Engineer: A lone arginine stands among the aspartates and glutamates of this site on our target, a FAS1 domain-containing protein.

The target sequence is: MPNLLQTASEAGSFKTLLSAIEKAGISAELENTEGSFTLLAPTDDAFSKLPEEKLNELLEDLPKLRRVLSYHVLDGDVRFEDLTEIFEAPTLEGSIIAVDHEGGIKVNDVPVTKADILADNGVIHAIDGVLMPAILAGS

The starting minibinder is: MPLFPEPGRKYSVRELRRRIRMYKRIARGLFRRWRELRGDGELYPIAMRYWRMLMIVHAQLREAKRMLREALA

Predicted starting complex, target first:
């Protein structure tokens, strides 16, 4: 079974995310086989909601990009069913995401649009917006 | 607590339902413990041990539910 990054590549809707992950230099961390990860993966459509200048600023600021991308990665194999049982989850960035269950699953008010895309080192959930940790959201 | 499922052991519908209730209770407790401790930098490593235990219990809960569906089929 392919890993998270191969699985995201084969899905075909995560091209911007994968380019950002490679540029940020965190591919090796996400390919680590000693643990499991959950990737909250913004689709290409989700990235298109960002103003072009905001996306470019993010891609040119590698420390900020690494922090934003790490915020999309949860510690452990958190399946869609598990998301219905929790209200918060820790990210690799160090701060938490909030889970809302009303009318479907949302993470920080961003809907999960396709869930439980399985990989050999975790699971991918497609989301329709880019998550920003609180420390960066006011910048 | 013994590992679940034990290799070769067959579980009745009653046993599976009881385990599902137990794992749900344990999971809620582990989530609460993680949440209580996660905001304290000195206790954060302990909090993350509870989170990782929660991930293990969620996996056991999923397996018990799968086995129950199979037993009821």
């Amino acid at each position: 079974m392919p890993n998270l990054l191969q699985t995201a590549s084969e899905a075909g809707s995560f091209k911007t995310l994968l380019s950002a992950i490679e540029k940020a230099g965190i591919s090796a961390e996400l390919e680590n086989t000693e643990g499991s990860f959950t990737l909250l993966a913004p689709t290409d459509d989700a990235f298109s909601k960002l103003p072009e200048e905001k996306l470019n600023e993010l891609l040119e600021d590698l420390p900020k990009l690494r922090r934003v991308l790490s915020y999309h990665v949860l510690d452990g194999d958190v399946r869609f069913e598990d998301l219905t049982e929790i209200f918060e989850a820790p990210t690799l960035e160090g701060s938490i995401i909030a889970v809302d269950h009303e009318g479907g699953i949302k993470v920080n008010d961003v809907p999960v649009t396709k869930a439980d895309i399985l990989a050999d080192n975790g699971v991918i959930h497609a989301i329709d917006g880019v998550l920003m940790p609180a420390i960066l959201a006011g910048s | 607590m013994p590992l679940f499922p034990e290799p070769g052991r067959k579980y009745s519908v009653r046993e599976l339902r009881r385990r599902i209730r137990m794992y749900k209770r344990i999971a809620r407790g582990l989530f609460r413990r993680w949440r209580e401790l996660r905001g304290d930098g000195e206790l954060y490593p302990i909090a993350m041990r509870y989170w990782r235990m929660l991930m293990i219990v969620h996996a056991q809960l999923r397996e018990a539910k799968r086995m129950l569906r199979e037993a009821l089929a």

Analyst: Two binder helices face that site. All structures are computed, and each effect comes from comparing predicted interfaces, with nothing measured.

Engineer: Is predicted binding better after W to V at position 34 of the binder, or not?

Analyst: Not. It's worse. On the first helix, W34 lies against target E88, A89, P90 and I96. Valine makes no lasting contact and is probably too short to reach them.

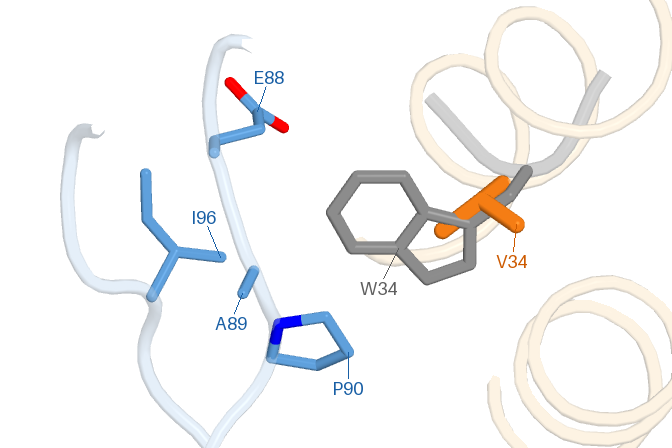
W to V at position 34, with the old side chain gray, the new one orange, and target E88, A89, P90 and I96 blue. Each close-up shows one of several predicted models, with close polar atoms joined by dashes; the text counts only contacts that most of the models share.

Engineer: Is F to L at position 31 expected to increase affinity?

Analyst: No, little change is expected. F31, on the first helix, rests on target I86 and F87. Leucine keeps only I86, while binder H58 gains a hydrogen bond to target D82. The ring seems dispensable.

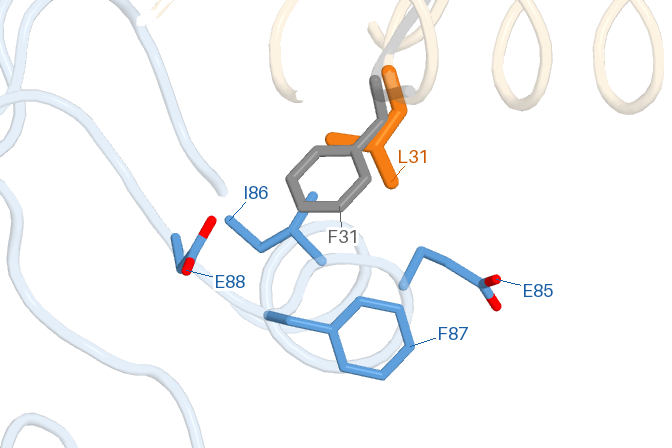
F to L at position 31, beside target I86 and F87.

Engineer: How would you classify Y to T at position 44: affinity-enhancing, affinity-reducing or neutral?

Analyst: Neutral, as modelled. Y44, on the second helix, only grazes target P90 and G94. Threonine lets go of both, and binder L43 takes them up.

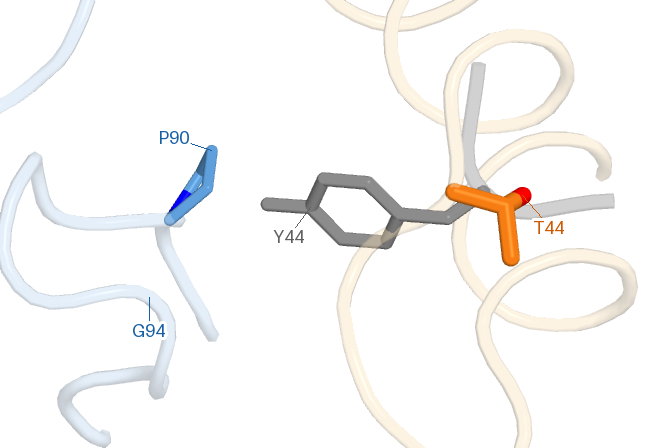
Y to T at position 44, near target P90 and G94.

Engineer: Does R to Q at position 62 give better predicted binding?

Analyst: No, far worse. R62, on the second helix, forms a salt bridge with target D82 while lying against the like-charged target R79. Glutamine still touches R79 and hydrogen-bonds to D82, so the missing charge probably matters. Binder M48 also loses contact with target D75.

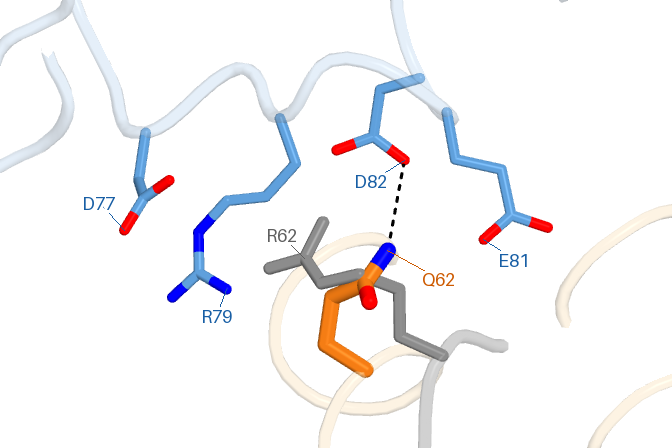
R to Q at position 62, with target R79, E81 and D82.

Engineer: Should we expect higher affinity from M to Y at position 48?

Analyst: No, a decrease is expected. M48, on the second helix, spans target D75 and P90. Tyrosine adds a hydrogen bond to D75 but leaves the nonpolar proline ring, apparently a poor trade.

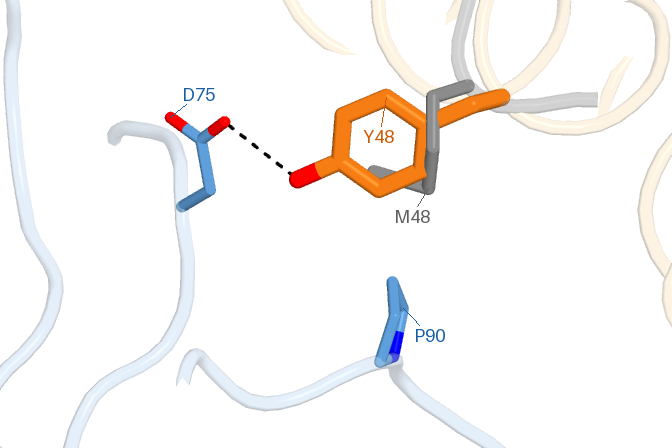
M to Y at position 48, beside target D75 and P90.

Engineer: Is R to Q at position 38 enhancing, reducing or neutral?

Analyst: Predicted neutral. R38, on the first helix, pairs with target E88 and leans on I96, whereas glutamine just brushes I96. Binder R35 also pairs with E88, which may make this salt bridge expendable.

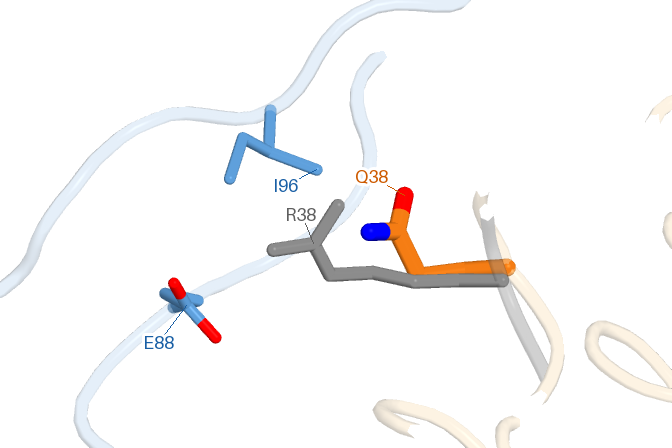
R to Q at position 38, near target E88 and I96.

Engineer: Is modelled binding better after W to N at position 51?

Analyst: It's far worse. W51, on the second helix, hydrogen-bonds to the backbone of target D75 and covers D75, A89 and P90. With asparagine, the binder cannot be placed reliably, suggesting that the large ring anchors it.

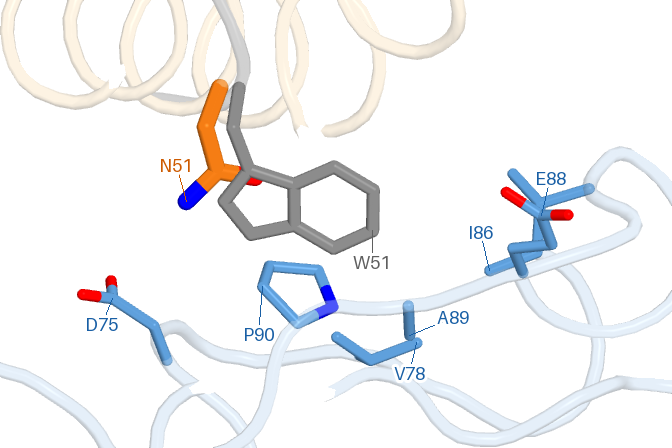
W to N at position 51, overlaid on the parent's pose near target D75, A89 and P90.

Engineer: Is W to Y at position 34 expected to raise affinity?

Analyst: Yes, an increase is expected, and this variant becomes the parent sequence. Tyrosine keeps target E88 and P90 while giving up A89 and I96. Binder R38 now rests against target E88, and binder W51 against target I86. A smaller ring may preserve reach while letting its neighbours settle.

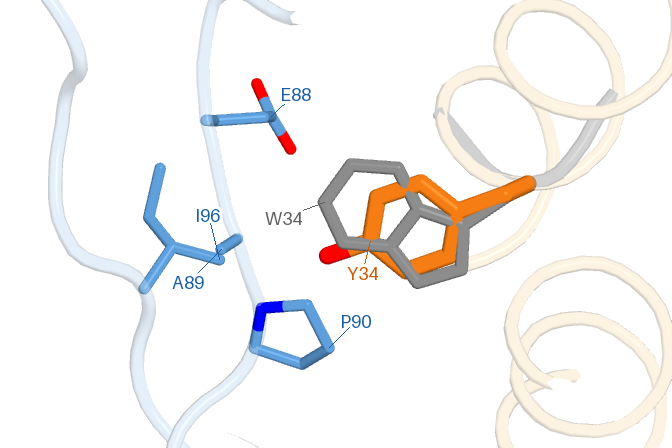
W to Y at position 34, with target E88, A89, P90 and I96.

Engineer: How do you classify H to L at position 58?

Analyst: Affinity-enhancing in the prediction, so it joins the parent sequence. On the second helix, histidine touches target D82, while leucine reaches E85 too. Binder L61 and K65 also engage E85, the latter by a salt bridge, and binder R62 meets target E81. Binder W51 and M55 lose target I86 and G76, respectively. Leucine may fit better against the carbon stems of the acidic side chains.

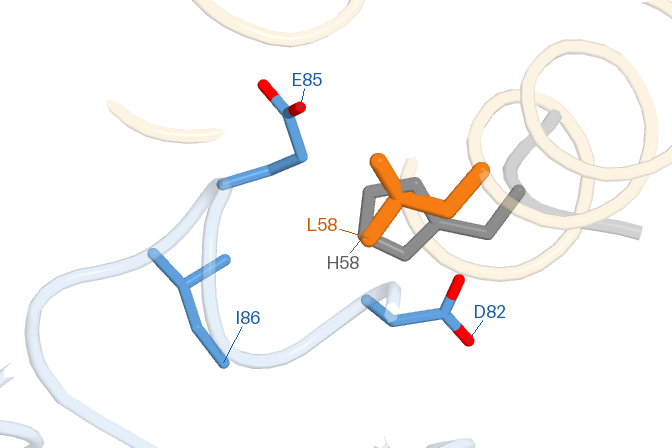
H to L at position 58, beside target D82, E85 and I86.

Engineer: Is predicted binding better after R to N at position 35, or not?

Analyst: Not. It's worse. In this parent sequence, R35 lies along target E88, and asparagine replaces that contact with a hydrogen bond. Losing positive charge beside an acidic surface may outweigh the new bond.

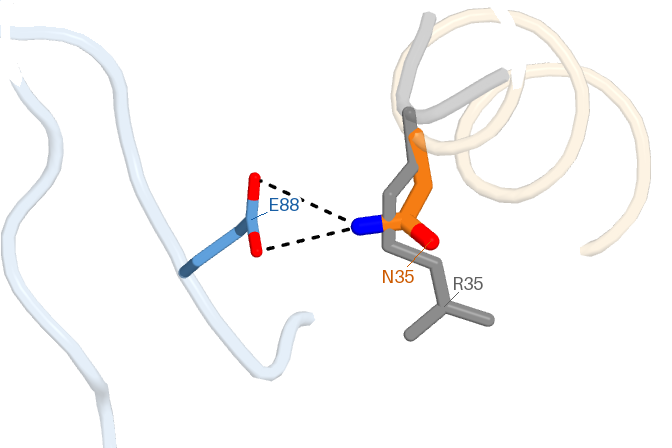
R to N at position 35, next to target E88.

Engineer: Is an affinity gain expected from M to V at position 55?

Analyst: Yes, a gain is expected, and the substitution is carried forward. On the second helix, methionine presses on target V78, whereas valine skims D75, G76, D77 and V78. Binder W51 regains target I86 but stops resting on D75, and binder K65 loses its bridge to target E81. A compact side chain may suit this loop, though the contacts don't clearly explain the gain.

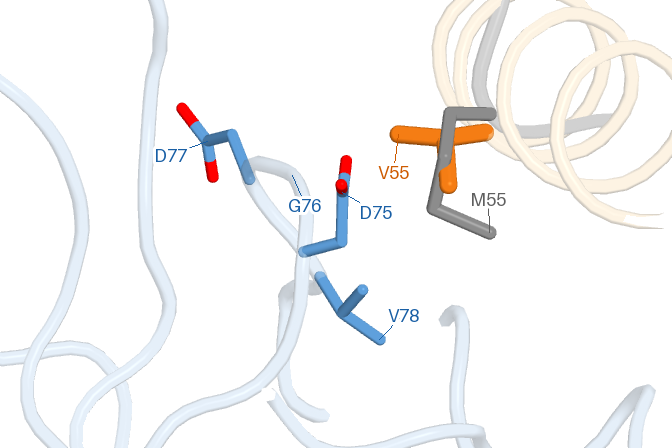
M to V at position 55, facing target D75, G76, D77 and V78.

Engineer: Which class does R to A at position 62 fall into?

Analyst: Affinity-reducing, as computed. Arginine contacts target R79 and E81 and bridges to D82, while alanine hardly reaches the two acids. Binder R35 gains target F87 and binder K65 regains E81, apparently without making up the loss.

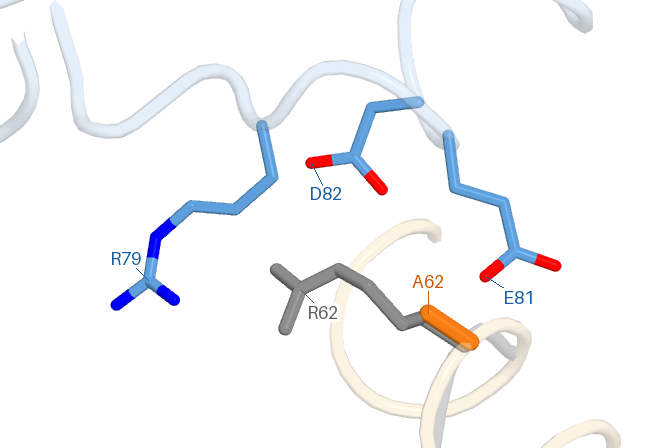
R to A at position 62, near target R79, E81 and D82.

Engineer: Does predicted binding improve with R to K at position 35?

Analyst: No, it's about unchanged. R35 now has a salt bridge to target E88, which lysine only grazes, and binder K65 recovers target E81. Taken with the asparagine variant, this suggests that charge matters more here than a particular contact.

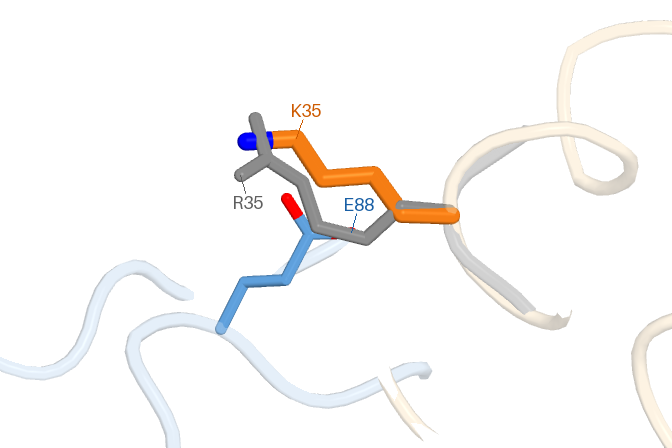
R to K at position 35, next to target E88.

Engineer: Is F to H at position 31 expected to increase affinity?

Analyst: No real change is expected. Phenylalanine here touches target I86, F87 and E88. Histidine keeps I86 and E88 and hydrogen-bonds to the F87 backbone. Binder Y34 loses a hydrogen bond to E88, while binder W51 and K65 add contacts with target D75 and E81, so the changes may cancel.

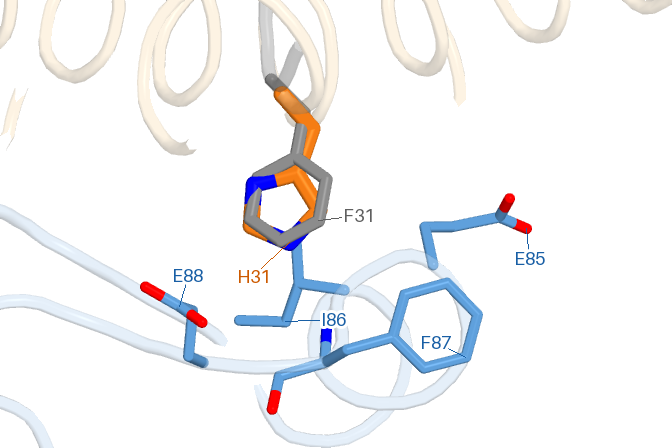
F to H at position 31, with target I86, F87 and E88.

Engineer: Is R to E at position 62 enhancing, reducing or neutral?

Analyst: Strongly affinity-reducing, by prediction. Arginine pairs with target D82, but the glutamate variant has no dependable docked position. Repulsion from target E81 and D82 is a likely cause.

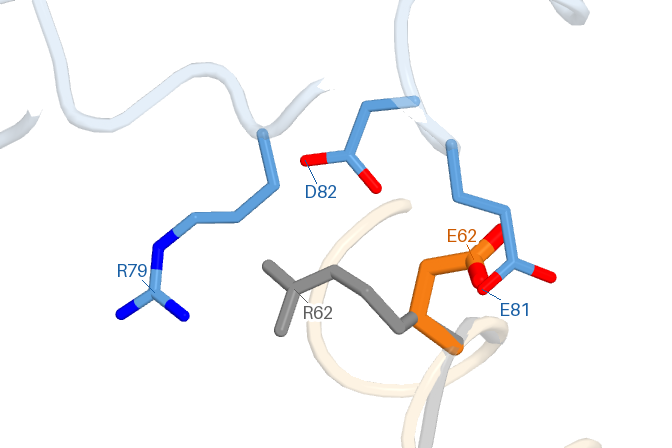
R to E at position 62, overlaid on the parent's pose near target R79, E81 and D82.

Engineer: Is modelled binding better after V to S at position 55?

Analyst: It's worse. Serine loses valine's light touch on target D75 through V78, although binder W51 and K65 add contacts with target D75 and E81. With methionine also behind valine, the position seems to favor something both compact and nonpolar.

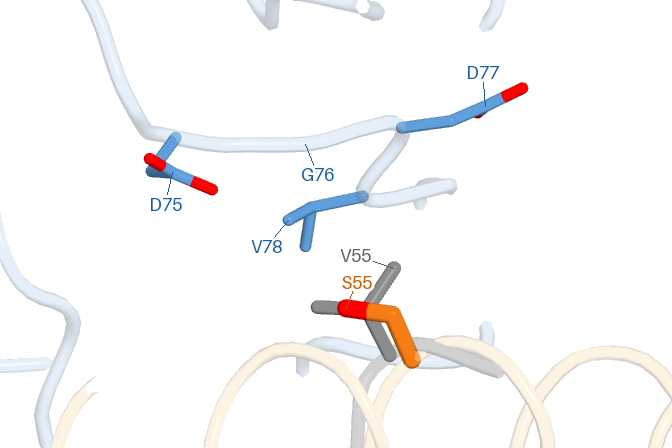
V to S at position 55, facing target D75, G76, D77 and V78.

Engineer: Should we expect R to D at position 62 to raise affinity?

Analyst: No, a large decrease is expected. Aspartate holds none of arginine's contacts with target R79, E81 and D82, and the binder shifts. Binder Y34 loses its hydrogen bond to target E88, and binder R69 its bridge to target E81. As with glutamate, charge repulsion is plausible.

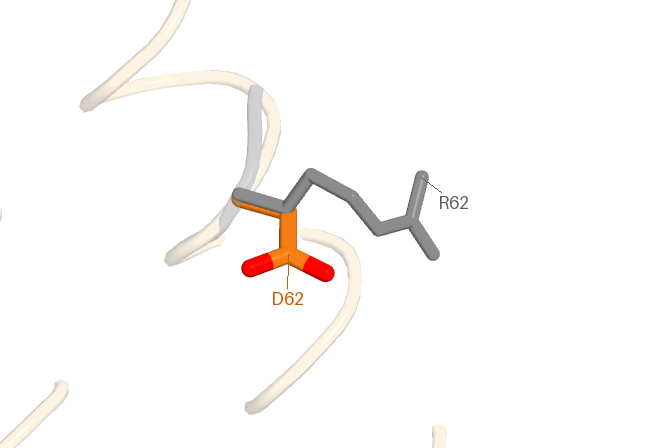
R to D at position 62, with the parent binder overlaid on the new pose and no target residue close enough to draw.

Engineer: Which design comes out best?

Analyst: The one combining W to Y at position 34, H to L at position 58 and M to V at position 55. It is predicted to bind far better than the start, with a confidently modelled interface.

Its sequence is: MPLFPEPGRKYSVRELRRRIRMYKRIARGLFRRYRELRGDGELYPIAMRYWRMLVIVLAQLREAKRMLREALA

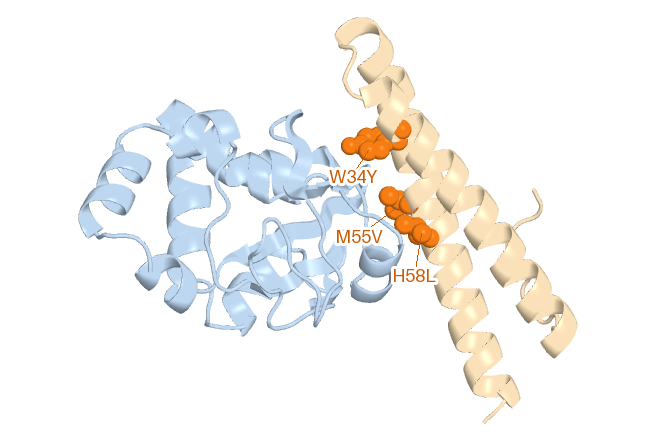
The final complex, with the target pale blue, the binder pale orange and the substituted side chains as orange spheres.

Engineer: So what does this target want from a binder?

Analyst: The predictions favor aromatic and nonpolar contacts around target P90: tryptophan at binder position 51, a ring at 34, preferably tyrosine, and methionine over tyrosine at 48. They also favor compact valine at 55 against the target loop, and leucine at 58 against target D82 and E85.

Around these, they favor positive charge facing the target's acids, especially arginine at binder position 62 opposite target D82, and arginine or lysine at 35 near target E88. Binder K24, R52, K65 and R69 form further salt bridges, though no variant tests them. Binder positions 31, 38 and 44 tolerate the substitutions tried. The predictions argue against small side chains at 34 and 51, serine at 55, removing the charge at 35 or 62, and placing an acid at 62.